Engineer: A tryptophan on a helix, next to a glycine-rich loop, marks this site on acylphosphatase (acyP) from Lacticaseibacillus paracasei.

The target sequence is: MVKLAKQIVVRGRVQGVGFRWATKMIADNLDISGTIENRSDGSVFIQAAGEPLNLAKFVAKVKAGPNPYANVSTYEEQPLEDVPNFRGFQVTG

The starting nanobody is: QVQLVESGGGVVQPGRSLRLSCAASGFTFSSYDMGWYRQAPGKQRELVASISDSGGYTEYADSVKGRFTISRDNSKNTMYLQMNSLKPEDTAVYYCARDLFYSEPGYSDYWGQGTQVTVSS

Folding the sequences together gives this model.
């Protein structure tokens, strides 16, 4: 089973609008593991790992906004070379 | 288990104020974004205001910006909505909610019974 991992930073209307919990629901449905947290600068930081097709679907849903109140104005990602052993997808902060 | 109890609604004249409260129990309140929704007769439920878990970030529907203020006190497991300059179009049942996932069926499963706000002459 091949897994890819990414770290992602999103900005926009992404805090205080249920972004993290909506994103967790999407991740759980796509069997994506990782973490998501609010940062003090207003951004949301995500680590996500999964099978390549499902990870691509996850990324697309995050970019589009995981619920109607979220608005992603910038999206940045970097690959994670070592895939951490995440246990499910967790809201950490 | 999860309980959300709204209070503070009533009948008021236009231009007056009300403060709604939402008492939460059965979960770690400080870990969740929260929101106030309202539903007028014959209308769909709409998000009025939302607030991040820490209280540092808030959002408002355009129709209430400048008039309503959402806040929370995590030490009391309570969220508030201060509603100033009330208008007849604010007449609705107001609900507090956890998880703000309402765009998917079943994702907005945690809200209270609602409190009626009626603004009339």
């Amino acid at each position: 089973m091949v897994k890819l991992a990414k770290q992602i930073v999103v900005r926009g209307r992404v805090q205080g609008v249920g972004f993290r919990w909506a994103t967790k629901m999407i991740a759980d449905n796509l069997d994506i593991s990782g973490t998501i947290e609010n940062r003090s600068d207003g951004s949301v930081f995500i680590q996500a790992a999964g099978e390549p097709l499902n990870l691509a679907k996850f990324v697309a849903k995050v970019k589009a906004g995981p619920n109607p109140y979220a608005n992603v104005s910038t999206y940045e990602e970097q690959p994670l070379e070592d895939v951490p052993n995440f246990r499910g997808f967790q809201v950490t902060g | 288990q999860v309980q959300l109890v709204e209070s503070g609604g009533g009948v008021v004249q236009p231009g007056r104020s009300l403060r709604l409260s939402c008492a939460a129990s059965g979960f770690t309140f400080s870990s969740y974004d929260m929101g106030w929704y309202r539903q007028a007769p014959g209308k769909q439920r709409e998000l009025v205001a939302s607030i991040s878990d820490s209280g540092g970030y808030t959002e408002y529907a355009d129709s209430v910006k400048g008039r309503f203020t959402i806040s929370r006190d995590n030490s009391k497991n309570t969220m508030y909505l201060q509603m100033n300059s009330l208008k007849p179009e604010d007449t609705a049942v107001y609900y507090c909610a956890r998880d703000l996932f309402y765009s998917e069926p079943g994702y907005s499963d945690y809200w209270g019974q609602g409190t009626q706000v009626t603004v009339s002459s």

How do they meet?

Analyst: All the structures and outcomes here are computed predictions, untested by experiment. The binder's Tyr32 and Phe101 lie against that tryptophan, Trp21. Its Asp33 and Asp53 form salt bridges with target Arg20, while its Asp33, Ser50 and Tyr57 hydrogen-bond to the backbone of target loops.

Engineer: What do S50L in the binder's CDR2 and D99R in CDR3 do?

Analyst: They are expected to reduce affinity, so the starting design remains the current lead. Originally, Ser50 bonds to the backbone of target Gly16, and Asp99 grazes target Trp21. The mutant cannot be placed reliably, so its contacts are unknown. The larger side chains may not fit, but neither can be singled out.

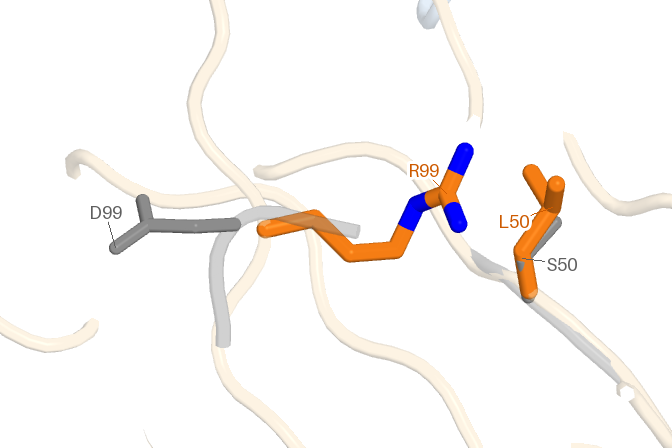
S50L and D99R, with the old binder overlaid on the new pose, old side chains gray and new ones orange; target residues, otherwise blue, are too distant to appear. Throughout, dashed lines are the polar contacts of just the one model drawn; the discussion ignores those that don't recur across predictions.

Engineer: And D33E in CDR1 with E59N in CDR2?

Analyst: Predicted affinity is about level, and neither is kept. Glu33 preserves the salt bridge and extends Asp33's hydrogen bonding from target Gly18 to Gly16, Val17 and Asn38. Asn59 trades packing against target Arg13 and Val17 for a bond to the Gly16 backbone. The binder's Leu100 and Phe101 lose contacts, perhaps offsetting the gains.

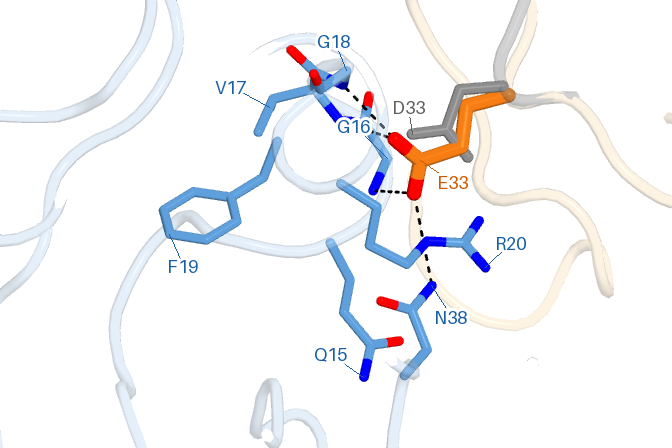
D33E beside target Gln15 through Arg20 and Asn38.

Engineer: What if E59N comes with S31D in CDR1?

Analyst: This pair is expected to enhance affinity and becomes the current lead. Asn59 now both touches and hydrogen-bonds to target Arg13. Asp31, like the serine, only brushes target Trp21, and also grazes Arg20. Elsewhere, binder Asp99 settles against Trp21. A neutral amide may suit the Arg13 loop, though the changes are not separated here.

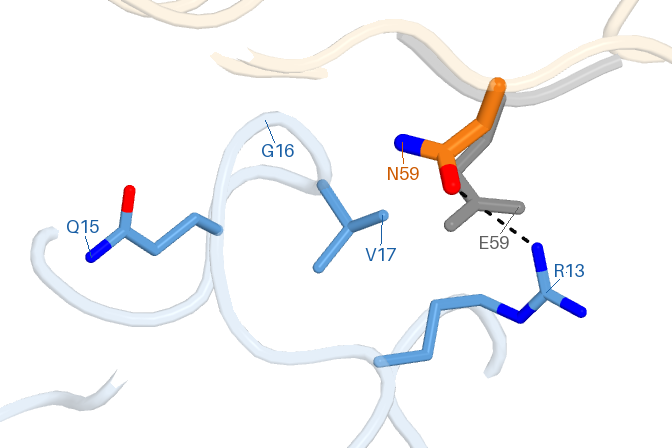
E59N with target Arg13, Gln15, Gly16 and Val17.

Engineer: How about D31S, with R98K and E104L in CDR3?

Analyst: Affinity is expected to stay much the same, so the lead stands. Ser31 bonds through its backbone to target Trp21, while binder Asp99 loses its packing there. Positions 98 and 104 make no lasting contact before or after. Asp31 seems dispensable, hinting that Asn59 matters more to the previous gain.

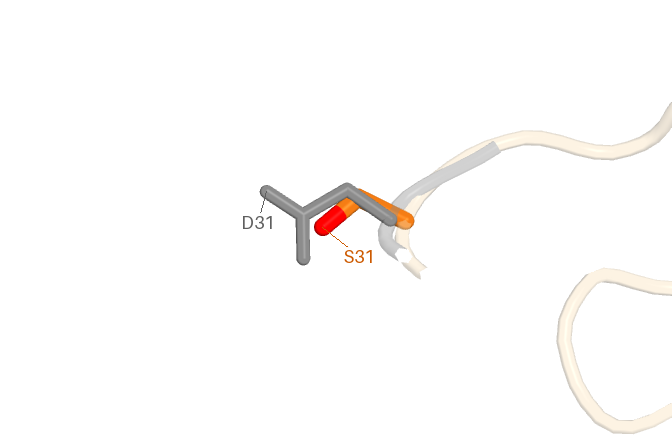
D31S, with no target residue near enough to show.

Engineer: And D31R with R98K?

Analyst: These are expected to enhance affinity, and both carry forward. Where Asp31 only skims the surface, Arg31 lies against target Trp21, bonds to it through its own backbone, and hydrogen-bonds to the backbone of target Val91. Arginine's length and donor groups plausibly let it reach both. It is the likelier contributor, since Lys98 stays off the target and also occurs in the preceding neutral mutant.

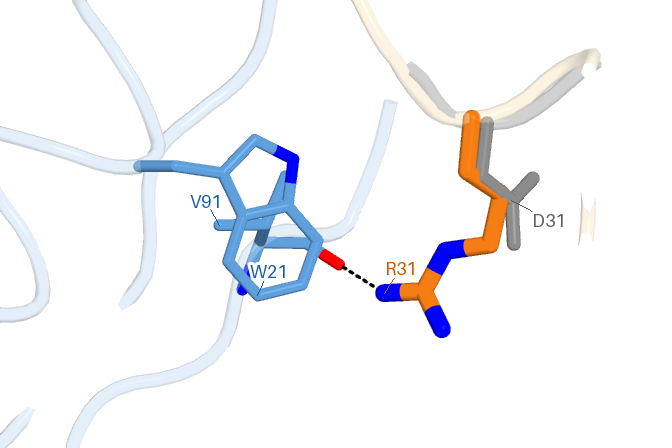
D31R with target Trp21 and Val91.

Engineer: What comes of S54R in CDR2 and Y102T in CDR3?

Analyst: Little change in affinity is predicted, and both are dropped. Neither residue at 54 engages the target. Tyr102 rests on target Asn67 and Pro68, whereas Thr102 merely grazes Tyr69, suggesting that the ring's packing contributes little.

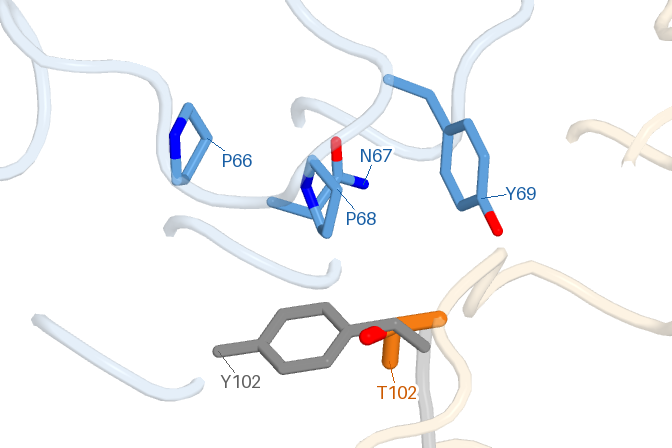
Y102T beside target Pro66 through Tyr69.

Engineer: And Y102P alone?

Analyst: It leaves expected affinity about unchanged, so Tyr102 stays. Proline keeps the contact with target Pro68 and gives up Asn67. This position apparently does not need an aromatic ring.

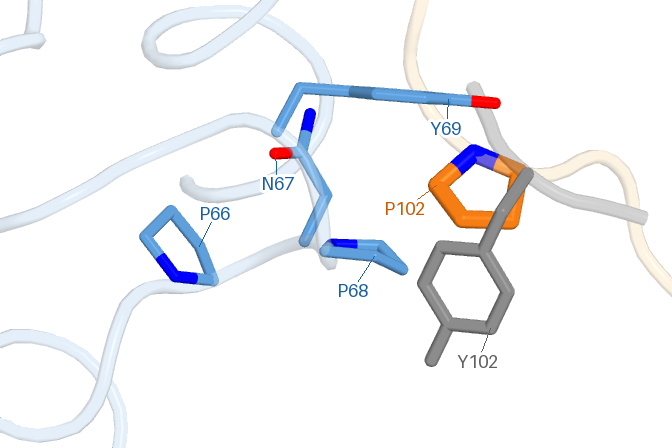
Y102P beside target Pro66 through Tyr69.

Engineer: What about K98R, Y102T and S103P together in CDR3?

Analyst: The combination is expected to reduce affinity and is discarded. Thr102 leaves target Asn67 and Pro68 for Ala22, Pro103 gains a contact with Pro68, and position 98 remains unengaged. Meanwhile, binder Arg31 loses both hydrogen bonds, and Asp33 stops packing against target Gly18. A reshaped CDR3 may disturb CDR1, but no single change can be blamed.

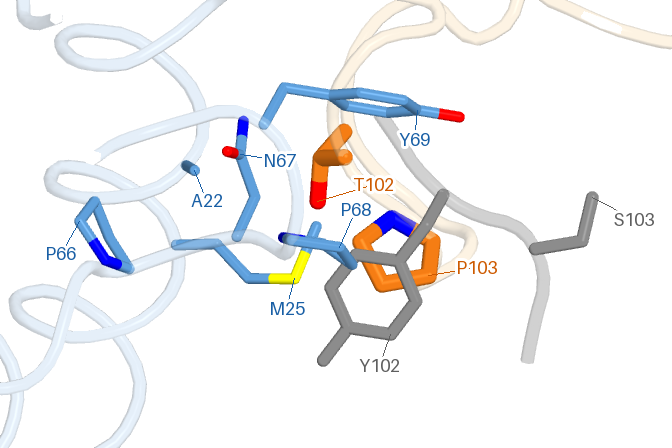
Y102T and S103P with target Ala22, Met25 and Pro66 through Tyr69.

Engineer: Suppose S103P comes with N59Y and, late in CDR3, S108M?

Analyst: Modelled affinity holds roughly steady, and the current lead remains. Tyr59 rests against target Arg13 as asparagine does, Pro103 again reaches target Pro68, and Met108, like serine, makes no stable contact. The binder's Tyr102 and Tyr107 add bonds to target backbone, without evident benefit.

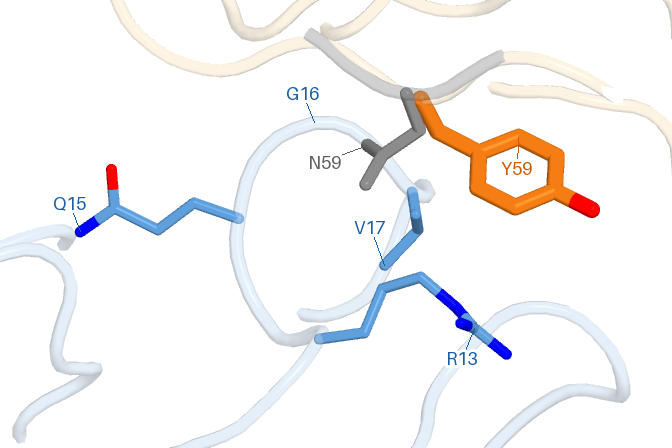
N59Y with target Arg13, Gln15, Gly16 and Val17.

Engineer: What do S103G, G106T and S108T do in CDR3?

Analyst: They are expected to be about neutral for affinity and are not adopted. None of these positions holds the target before or after. Elsewhere, contacts are traded: for example, binder Asn59 gains a bond to target Gly16, while binder Tyr57 loses one to target Ser40.

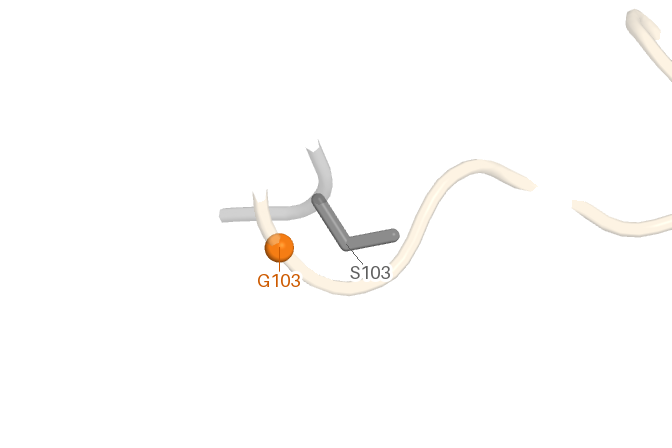
S103G, with no target residue close enough to show.

Engineer: And S103G, G106T and S108T plus P105T?

Analyst: That set is expected to enhance affinity slightly and becomes the current lead. All four positions lack steady target contacts in either form. Binder Ser52 gains packing against target Gln15, while binder Arg31 loses its bond to Trp21 and framework Tyr37 leaves target Tyr69. Only P105T distinguishes this mutant from the previous one, so removing proline may relax the loop in this background. The contacts do not clearly explain the gain.

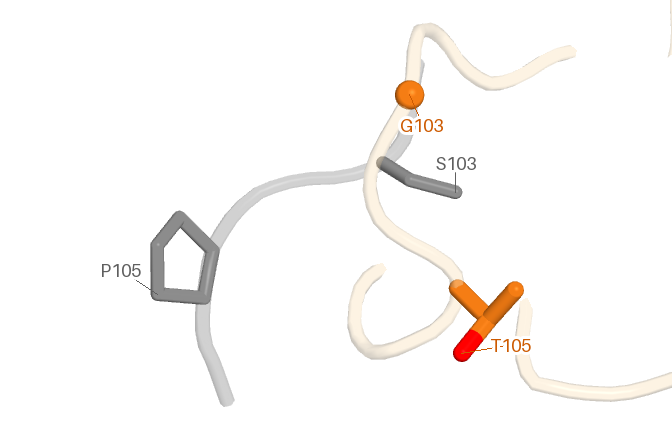
S103G and P105T, with no target residue within drawing range.

Engineer: What happens with Y57L in CDR2?

Analyst: It is expected to reduce affinity greatly, so Tyr57 stays. Tyrosine spans target Gln15 and Gly42 and hydrogen-bonds to the Gly42 backbone. Leucine, shorter and without a hydroxyl, keeps only Gln15. The binder's Ser52, Asp53 and Asn59 also lose contacts, which suggests that tyrosine seats the whole of CDR2. Contacts regained by binder Arg31 and Tyr37 do not compensate.

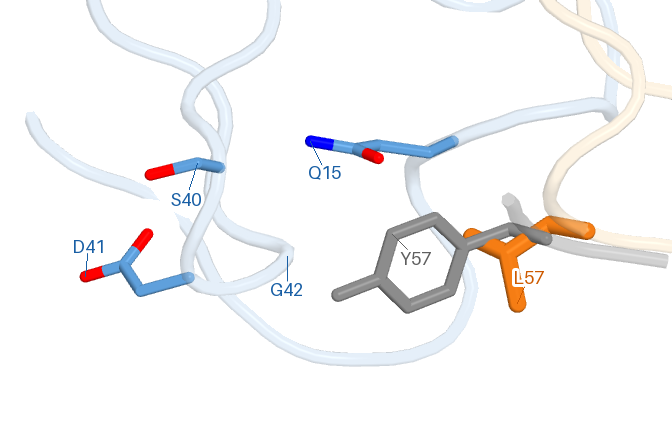
Y57L with target Gln15, Ser40, Asp41 and Gly42.

Engineer: And E104S in CDR3?

Analyst: No appreciable shift in affinity is predicted, and it is not kept. Neither side chain has a steady partner on the target, although binder Arg31 regains its Trp21 bond and Tyr37 returns to target Tyr69.

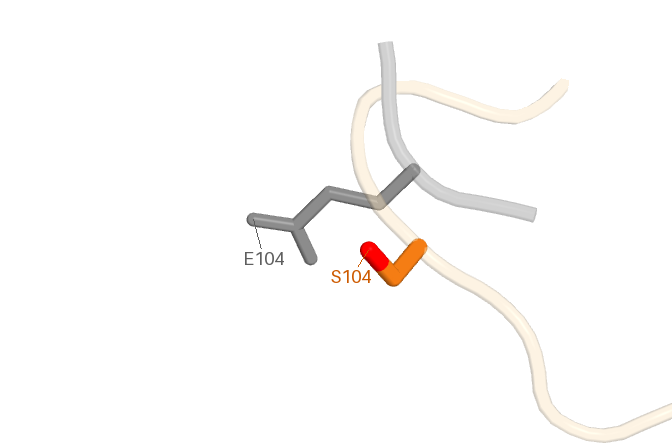
E104S, with no target residue near enough to appear.

Engineer: How does F101Y in CDR3 fare?

Analyst: Expected affinity is similar, so Phe101 remains. Its backbone bond to target Tyr69 gives way to tyrosine packing against target Met25. Binder Arg31 recovers its Trp21 bond while Ser52 leaves target Gln15, apparently an even exchange overall.

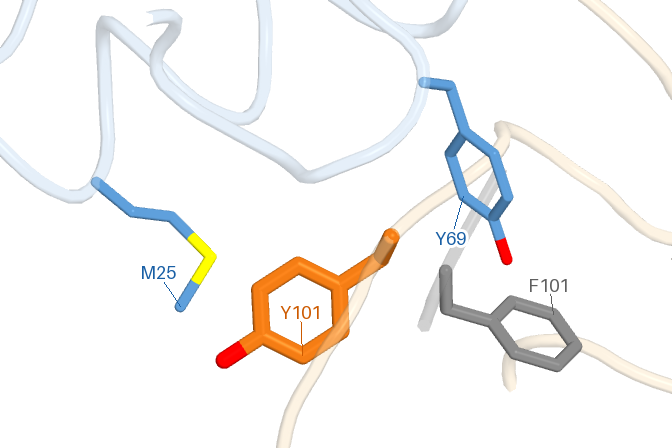
F101Y with target Met25 and Tyr69.

Engineer: Which design is best overall?

Analyst: The one carrying S31R, E59N, R98K, S103G, P105T, G106T and S108T. Together these are expected to enhance affinity greatly over the start, with moderate confidence in the modelled interface.

Its sequence is: QVQLVESGGGVVQPGRSLRLSCAASGFTFSRYDMGWYRQAPGKQRELVASISDSGGYTNYADSVKGRFTISRDNSKNTMYLQMNSLKPEDTAVYYCAKDLFYGETTYTDYWGQGTQVTVSS

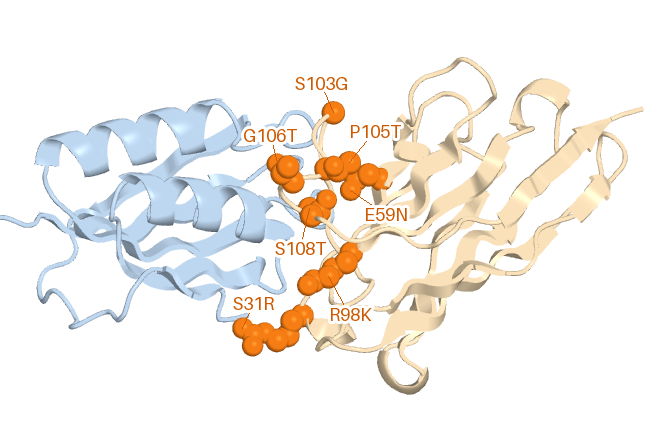
The final complex, with the target pale blue, the binder pale orange and side chains that differ from the start as orange spheres.

Engineer: So what does this target want from a binder?

Analyst: The predictions most clearly favor tyrosine at binder position 57, bridging target Gln15 and Gly42. They also appear to favor a long hydrogen-bond donor, arginine, at 31 to reach target Val91, and a neutral residue such as asparagine at 59 beside target Arg13.

The best design keeps acidic side chains at 33 and 53 for target Arg20 and a small polar serine at 50 for the Gly16 backbone. Its Tyr32, Leu47, Leu100 and Tyr107 cover target Trp21, Tyr69, Val17 and Met25, though no mutant isolates the value of these retained contacts. Binder positions 101, 102 and 104 tolerate some variation.

The predictions argue against leucine at 57, the bulky pair S50L and D99R, and the combination of K98R, Y102T and S103P. Extra contacts alone do not reliably raise predicted affinity.